# A loop, a strand and a helix against a bacterial Ig-like domain

The patch of target covered by this small binder is mixed in character. Greasy side chains from several strands lie close to a proline-containing loop, and charged residues sit around them: a lysine on one side, aspartates on the other. The target is a bacterial Ig-like domain-containing protein from Bacillales. The binder is a 71-residue miniprotein that meets it with a loop, a strand and the long second helix.

Every structure and every outcome below is a plausible estimate from a structure prediction model; nothing was measured.

Target: MKKYSLAAFCFTALILLITGCQPDDSQSTKDSDIYLTEEAPAQERPNSENGVTIKTEKAQYPTSVKDITVIIQNDSNTKYTTGIHIFLEKEVEDTWYRVPMKADSFTEPALVHPPDESSSMDFNVIDLKYELTPGKYRATLNGLAAPFEVVE

Starting design: MKIIYAVEVKLKKGKRSVRVLELPENSEELEKGDTGPIDLSVDDRRYVFEAKNKEEAEADARQLRRILAKN

Predicted starting complex, target first:
Amino acid sequence: MKKYSLAAFCFTALILLITGCQPDDSQSTKDSDIYLTEEAPAQERPNSENGVTIKTEKAQYPTSVKDITVIIQNDSNTKYTTGIHIFLEKEVEDTWYRVPMKADSFTEPALVHPPDESSSMDFNVIDLKYELTPGKYRATLNGLAAPFEVVE
Amino acid sequence: MKIIYAVEVKLKKGKRSVRVLELPENSEELEKGDTGPIDLSVDDRRYVFEAKNKEEAEADARQLRRILAKN
């Protein structure tokens, strides 16, 4: 009765088999992302809500990037309030993970974004705990996300 | 005595400043500042935000300086 469909548990779930010798391709991908251990608190995030839209300045950045600028466009007639920090999430195998920061938590100030205006906020790579690796990312602010890629 | 770290944002007549404060734990400075939200259109306001530790205060201050420079 409490059983449910096993289809959701295809293959990767369980395995008592195999630590035998296996190919390196999955190992090399996992090695570059071994520090991504915490799933993002939400897997679905829009890039706009209530007349506010966020995007990154560029769709792609090299791994040597220092700052990723997020543009916040408030096309509503009311103030929009956010915290002051941008956070990154990375998608690995259809799951979004938090990208670790040097600081463990923030009791961050809130910032007003005026109506009918554009604002800019940066993510500075110096705040990352580990090196930025290639892949599919999103910059998050409040419940919104702006997708971008890191290449190289 | 323990030190409390905080970040001060001051907006006054077109001048903008951000400082990390090191305060004794019973300091009244936290109560004297506003706690936000920060509104950059206001021309006479002082905000003070308590941080968990020095590293967080410095990260907040660094980010606020970037925000003020861009907006």

In the starting model, the binder's loop ran along the target's Ala110, Leu111 and Val112, with Asp39 facing the target's Lys79. Phe49, on a binder strand, met Pro109. The second helix crossed Ile84, His85 and Met121 and reached the target's Asp122 and Asp127. Each candidate below changed the best design so far, called the baseline, and replaced it only if it was predicted to bind better.

## The middle of the second helix

The first candidate carried p.Asp60Asn. Asp60 lay against the target's Ile84 and hydrogen-bonded to His85. Asparagine is almost the same size but has no charge. Predicted binding was improved, and Asn60 entered the baseline. In the model it kept both earlier contacts and added a hydrogen bond to the backbone of Thr107, while the binder's Pro37 lost its touch on Val112. A neutral, polar side chain probably suits this spot, where it can bond to more than one partner.

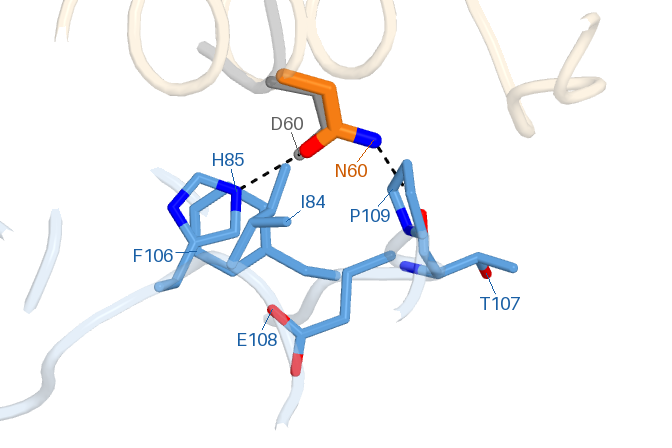
Close-up of p.Asp60Asn, with the old side chain in gray, the new one in orange and target residues including Ile84, His85 and Thr107 in blue. Dashes in these pictures mark polar contacts in a single prediction; some don't hold up in repeat predictions, and the text doesn't count them.

One turn earlier in the helix, p.Glu56Asn was tried. In the baseline, Glu56 touched the target's Phe106 and Thr107 and hydrogen-bonded to the backbone of Thr107. The shorter, uncharged replacement left predicted binding unchanged, so the baseline stood. Asn56 made only loose contact with Ser105, Phe106 and Thr107, and Pro37 regained Val112. The glutamate's contacts seem to have been worth little on balance.

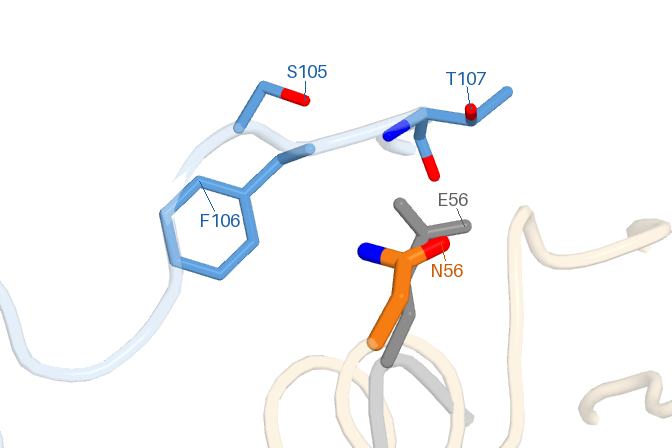
Close-up of p.Glu56Asn beside the target's Ser105, Phe106 and Thr107.

## The contact loop and the far end of the helix

The next candidate combined p.Ile38Val, p.Lys52Leu and p.Ile67Tyr. Ile38 paired backbone to backbone with the target's Ala110 and Val112 and rested its side chain on Leu111. Lys52 hydrogen-bonded to Ser105, and Ile67 filled a space between Ile84, Leu111 and Met121. By the model, the trio was tolerated, with no gain, and was not kept. Val38 held the backbone pairing but lost Leu111, Leu52 swapped its hydrogen bond for contact with Phe106, and Tyr67 kept Leu111 and Met121 but not Ile84. Small losses may have been balanced by gains nearby, though the three changes cannot be separated.

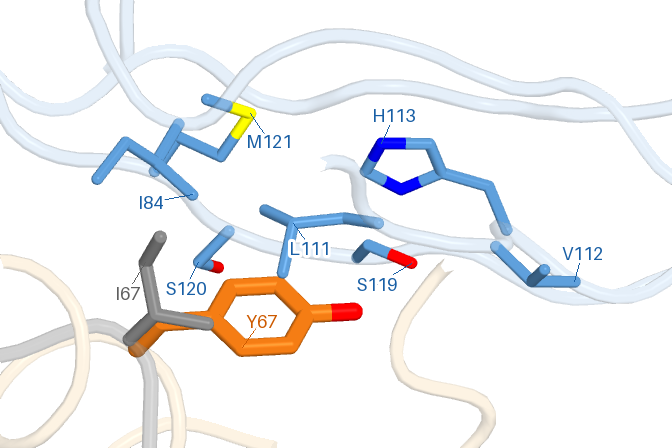
Close-up of p.Ile67Tyr among target residues including Ile84, Leu111 and Met121.

Next to Ile67 in sequence is Leu68, which had no steady contact with the target. The candidate p.Leu68Phe put a larger, aromatic side chain there. Predicted binding did not move, and the baseline stayed as it was. Phe68 found no steady target contact either, which probably explains the result, although Asn60 picked up a contact with Pro109.

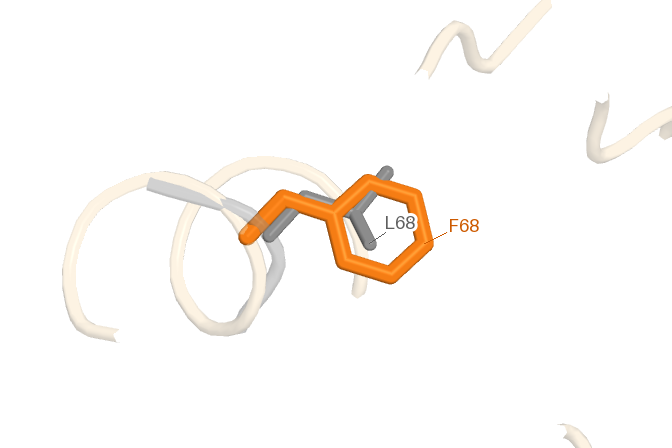
Close-up of p.Leu68Phe, where no target residue is close enough to be drawn.

## The charged contact in the loop

Asp39 formed a salt bridge with the target's Lys79 and also touched Val112. The candidate p.Asp39Gly removed the whole side chain. It was predicted to be damaging, and Asp39 was retained. Gly39 only grazed Val112, and although Pro37 gained Val112, it gave up Thr81. The simplest inference is that losing the negative charge opposite Lys79 cost binding.

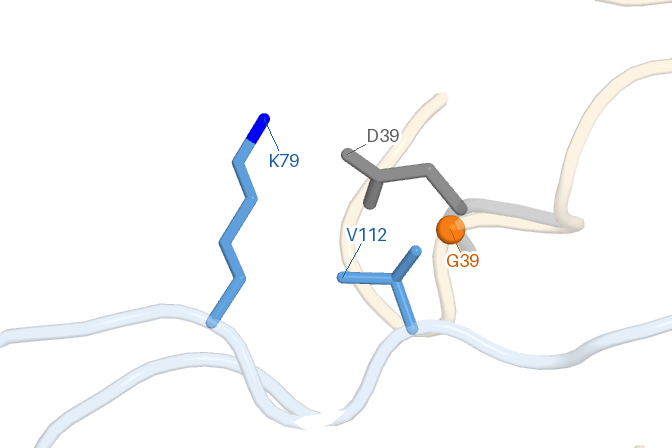
Close-up of p.Asp39Gly beside the target's Lys79 and Val112.

A few residues back, Gly36 made no steady contact with the target. The candidate p.Gly36Ile gave it a bulky, greasy side chain. The model saw no real difference in binding, and the glycine remained. Ile36 did not reach the target either, so there was little for the change to alter.

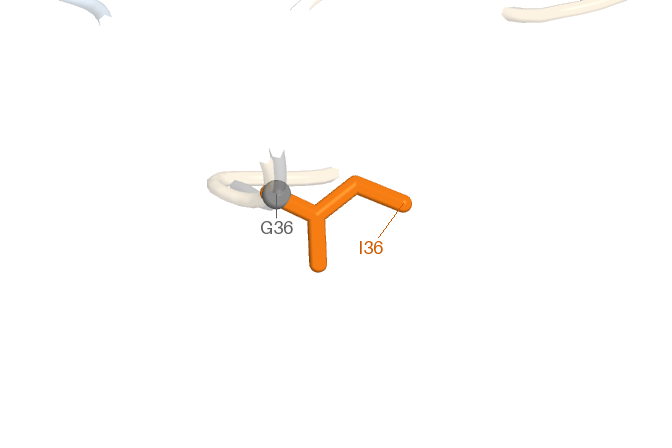
Close-up of p.Gly36Ile, with no target residue near enough to be drawn.

## Loop and helix changed together

One candidate joined p.Asp39Gln, p.Leu64Lys and p.Lys70Glu. Asp39 had its salt bridge to Lys79, and Leu64 sat on Ile84. Lys70 hydrogen-bonded to Thr69, touched Ser120 and formed a salt bridge with Asp122. Predicted binding was reduced by a large margin, and all three changes were dropped. The model gave no trustworthy placement of the binder, so new contacts cannot be described. The set removed one favorable charge and reversed another, which may have contributed, but the share of each change is unknown.

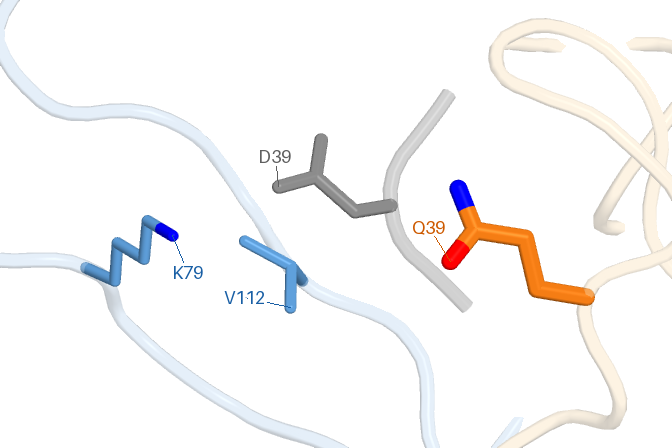
Close-up of p.Asp39Gln, laid onto the earlier design's pose, beside the target's Lys79 and Val112.

The helix also carried Arg66, which lay against the target's Asn124 in the baseline. The candidate p.Arg66Glu reversed its charge. Predicted binding was unchanged, and the arginine stayed. Glu66 hydrogen-bonded to Asn124 but came close to the target's Asp67 and Asp122, which are also negative. Gln63 gained a hydrogen bond to Asn124 as well. These new bonds may have offset the repulsion.

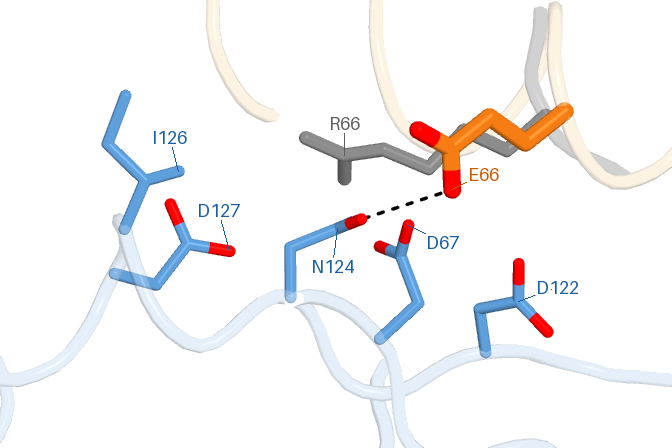
Close-up of p.Arg66Glu near target residues including Asp67, Asp122 and Asn124.

## The strand phenylalanine and its helix neighbors

Another candidate brought together p.Phe49Leu, p.Arg62Ala and p.Leu64Lys. Phe49 rested on Pro109, Arg62 formed a salt bridge with the target's Asp127, and Leu64 covered Ile84. The combination was much less likely to bind, by the model, and was rejected. Leu49 and Ala62 had no steady target contact, while Lys64 reached both Ile84 and Pro109. Leu40 gained contacts with Leu111 and Val112, but Pro37 lost Thr81 and Lys52 lost Ser105. Losing an aromatic contact and a salt bridge at once could account for much of the drop, without showing which mattered more.

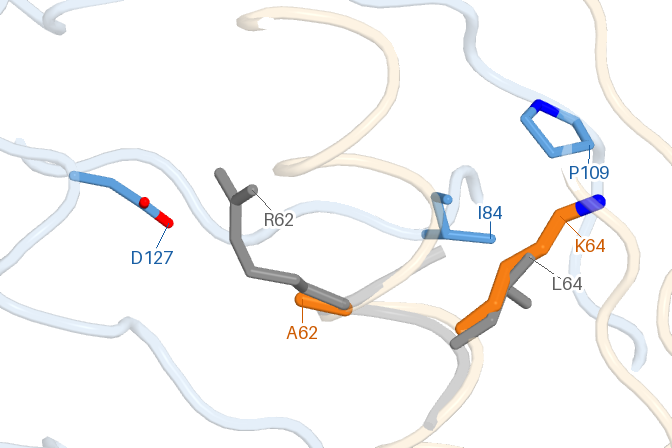
Close-up of p.Leu64Lys and p.Arg62Ala beside the target's Ile84, Pro109 and Asp127.

The following candidate held p.Asp39Asn, p.Leu64Pro and p.Lys70Arg. The old residues were the loop aspartate facing Lys79, the leucine on Ile84, and the lysine that bonded to Thr69 and Asp122. The model expected this set to hurt binding severely, and the baseline was untouched. Again there was no dependable pose from which to read contacts. Lys70Arg kept the positive charge, whereas Asp39Asn lost a negative one and proline is a poor fit inside a helix. Either of those could have done harm, but nothing here isolates them.

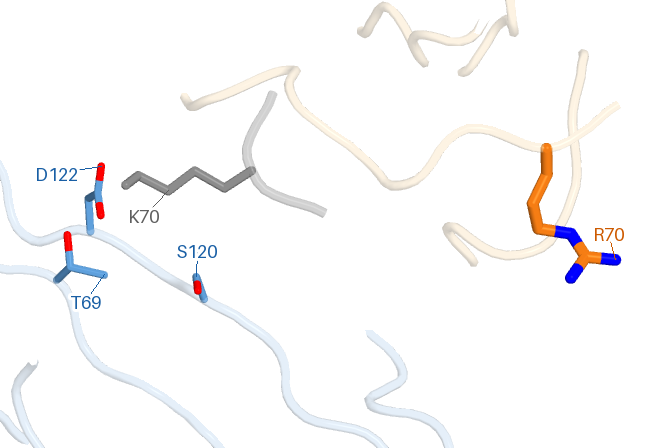
Close-up of p.Lys70Arg, laid onto the earlier design's pose, beside the target's Thr69, Ser120 and Asp122.

## Back to positions 36 and 60

Gly36 was changed again, this time to a polar residue: p.Gly36Gln. The glycine had no steady target contact to lose. Predicted binding held level, and the change was not adopted. Gln36 also stayed clear of the target, so the likely reason is the same as for isoleucine.

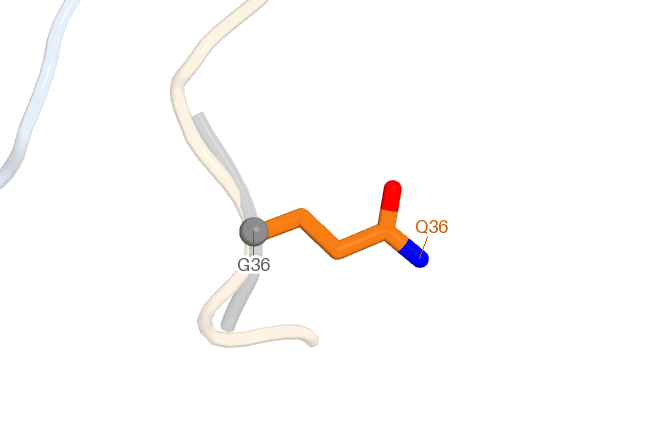
Close-up of p.Gly36Gln, where no target residue is close enough to be drawn.

The candidate p.Asn60Thr returned to the middle of the helix. Asn60 touched Ile84 and hydrogen-bonded to His85 and to the backbone of Thr107. Threonine is smaller but still polar. It was predicted to be tolerated without improving on asparagine, which remained in place. Thr60 gave up Ile84 and His85, and instead touched and hydrogen-bonded to Thr107. Glu56 gained bonds to Ser105 and Phe106, while Arg62 lost its salt bridge with Asp127. The exchange seems to have come out roughly even.

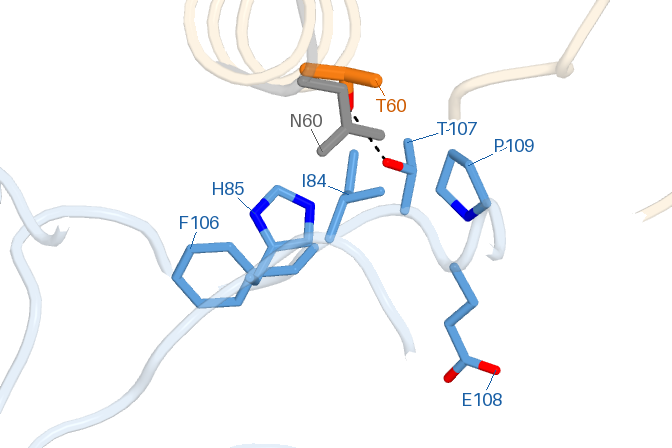
Close-up of p.Asn60Thr among target residues including Ile84, His85 and Thr107.

## The strand and loop side chains

With p.Phe49Val, the strand position was tested alone. Phe49 lay against Pro109, and valine offered a smaller side chain with no aromatic ring. Predicted binding was reduced, so the phenylalanine stayed. Val49 still touched Pro109, and Ile38 and Leu40 gained contacts, but Pro37 lost Thr81 and Lys70 lost Ser120. Valine probably covers the proline less fully than phenylalanine does.

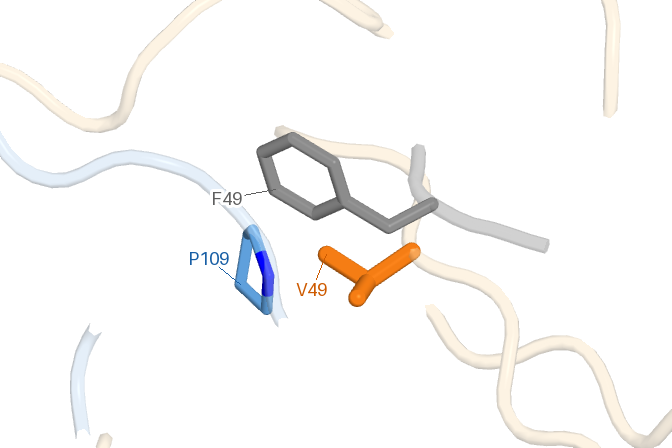
Close-up of p.Phe49Val beside the target's Pro109.

Ile38 was also changed alone, by p.Ile38Lys. The isoleucine contributed the backbone pairing with Ala110 and Val112 and a greasy contact with Leu111. The change was predicted to be severely damaging and went no further. Lys38 brushed Pro109 and Ala110 but lost the backbone pairing and Leu111. Elsewhere the salt bridge from Asp39 to Lys79 disappeared, as did Ile67's contact with Met121. Some new contacts formed along the helix without making up for this. A charged side chain is likely a poor match for this greasy strip.

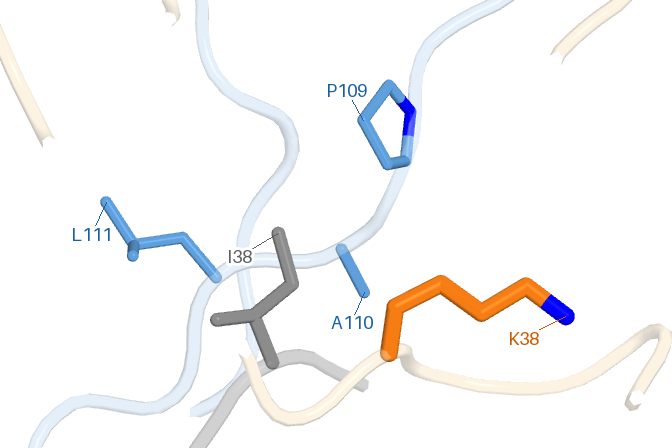
Close-up of p.Ile38Lys beside the target's Pro109, Ala110 and Leu111.

At position 56, p.Glu56Met replaced a charged residue with a greasy one. Glu56 touched Phe106 and Thr107 and bonded to the backbone of Thr107. Predicted binding was again unchanged, and glutamate stayed in the baseline. Met56 kept Phe106 but lost the hydrogen bond. Its greasy contact may have been enough to compensate.

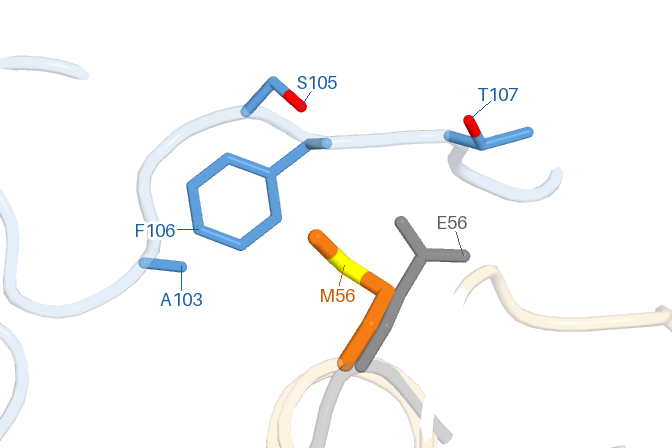
Close-up of p.Glu56Met near target residues including Ser105, Phe106 and Thr107.

The next candidate grouped p.Ile38Phe, p.Lys52Thr and p.Glu56Leu. It altered the isoleucine on Leu111, the lysine bonded to Ser105 and the glutamate near Thr107. The model predicted weaker binding, and the group was set aside. Yet Phe38 kept the backbone pairing and Leu111, Thr52 bonded to Thr107, and Leu56 still touched Phe106 and Thr107. Pro37 traded Thr81 for Val112. The contacts do not clearly explain the loss.

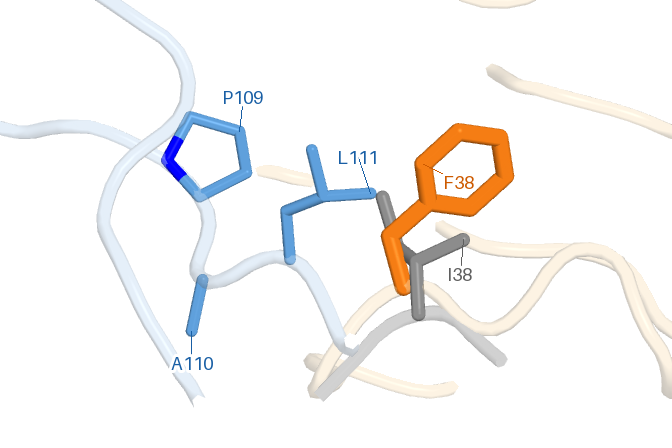
Close-up of p.Ile38Phe beside the target's Pro109, Ala110 and Leu111.

## From the loop to the end of the chain

Three distant positions changed in one candidate: p.Pro37Tyr, p.Ala59Gly and p.Asn71Ser. Pro37 touched Thr81 and Ala110, and Ala59 lightly met His85 and Phe106. Asn71 rested on Ser119 and hydrogen-bonded to the backbone of Ser120. Together the changes were expected to hurt, and none was carried forward. Tyr37 kept its contacts, but Gly59 retained only a faint touch on His85 and Ser71 had no steady contact. Lys70 also lost its bond to Thr69. The shorter side chains at 59 and 71 may have given up useful contact, though their effects cannot be told apart.

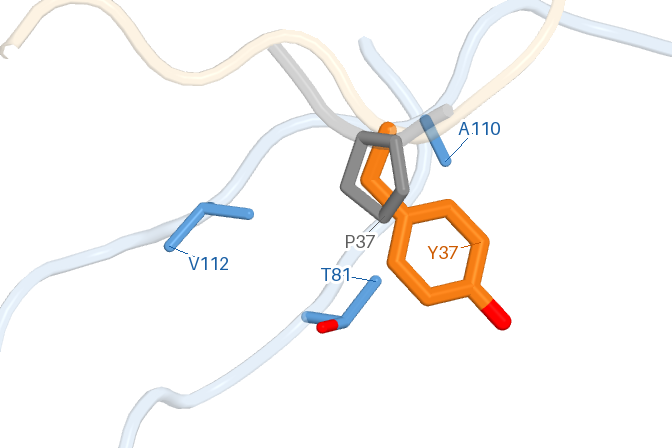
Close-up of p.Pro37Tyr beside the target's Thr81, Ala110 and Val112.

Another triple change was p.Ile38Tyr, p.Phe49Ile and p.Arg66Ser, affecting the contacts with Leu111, Pro109 and Asn124. Predicted binding fell sharply, and the baseline survived. Tyr38 kept the backbone pairing and touched Pro109 and Leu111, Ile49 still met Pro109, and Ser66 bonded to Asp122. Pro37 lost Thr81, and Asn60 lost its bond to the Thr107 backbone. Those losses look modest beside the size of the drop, so the contacts explain it only in part.

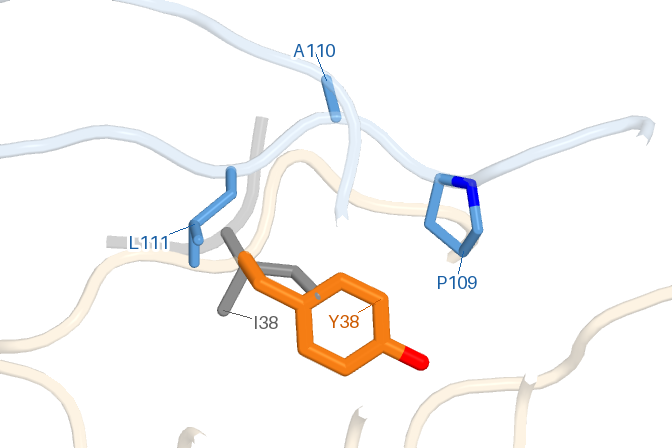
Close-up of p.Ile38Tyr beside the target's Pro109, Ala110 and Leu111.

A further candidate combined p.Leu30Val, p.Glu56Asn and p.Ala59Leu. Leu30, in the first helix, had no steady target contact. Glu56 had its familiar contacts with Phe106 and Thr107, and Ala59 only lightly touched His85 and Phe106. Predicted binding was improved, and all three changes joined the baseline. Leu59 settled firmly against His85 and Phe106, while Asn56 hydrogen-bonded to the backbones of Ser105 and Thr107. Val30 still did not contact the target, and Lys52 lost its hydrogen bond to Ser105. The larger greasy side chain at 59 may have helped, but it was never tested alone. Glu56Asn by itself had made no difference.

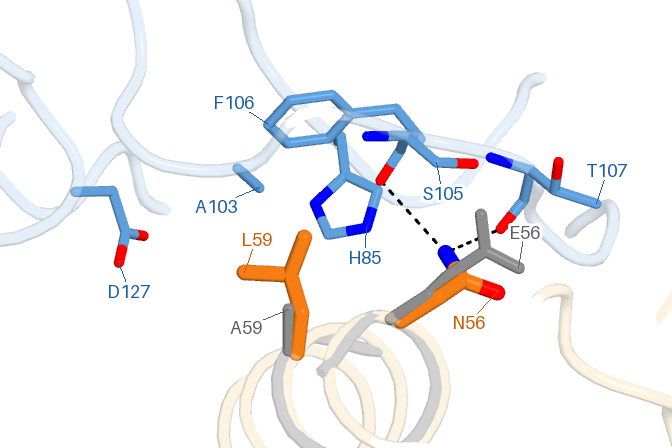
Close-up of p.Glu56Asn and p.Ala59Leu near target residues including His85, Ser105, Phe106 and Thr107.

## The best design and what this target wants

The best design by prediction was this last one. It carried p.Leu30Val, p.Glu56Asn, p.Ala59Leu and p.Asp60Asn, and was predicted to bind better than the starting design.

Final design: MKIIYAVEVKLKKGKRSVRVLELPENSEEVEKGDTGPIDLSVDDRRYVFEAKNKENAELNARQLRRILAKN

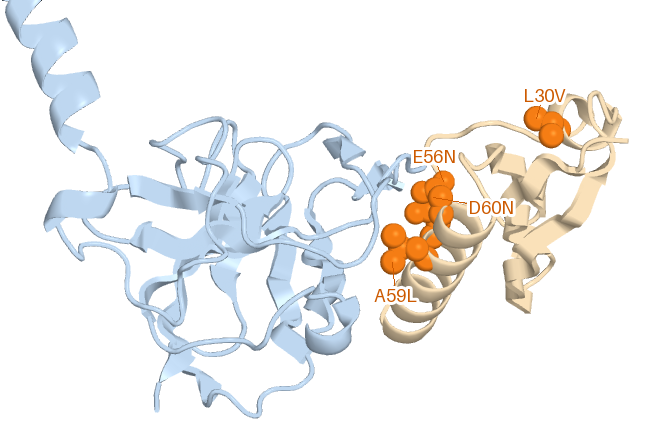
The whole final complex, with the target in pale blue, the binder in pale orange and the side chains that differ from the start as orange spheres.

The predictions favor a greasy, uncharged residue at position 38, beside the target's Leu111. Isoleucine was never bettered there, valine was tolerated in company, and lysine was strongly disfavored. Phenylalanine and tyrosine appeared only in mixed candidates that did worse. Next to it, position 39 favors aspartate facing Lys79: glycine alone weakened predicted binding, and glutamine and asparagine appeared only in failing combinations. Position 49 favors phenylalanine on Pro109, since valine alone was worse, and leucine and isoleucine fared badly in company.

On the helix, position 60 favors a small, neutral, polar side chain, with asparagine ahead of aspartate and threonine level with asparagine. Position 56 is forgiving, and leucine at 59 is promising but unproven on its own. Keeping Arg62, Leu64 and Lys70 is the cautious choice, because changes there came only in groups that fell sharply. Position 66 even accepted a reversed charge, so its arginine seems less critical. Positions 36 and 68 lie away from the target and offered little to gain. Above all, the predictions advise against putting charge into the greasy strip at 38, or removing the one that faces Lys79.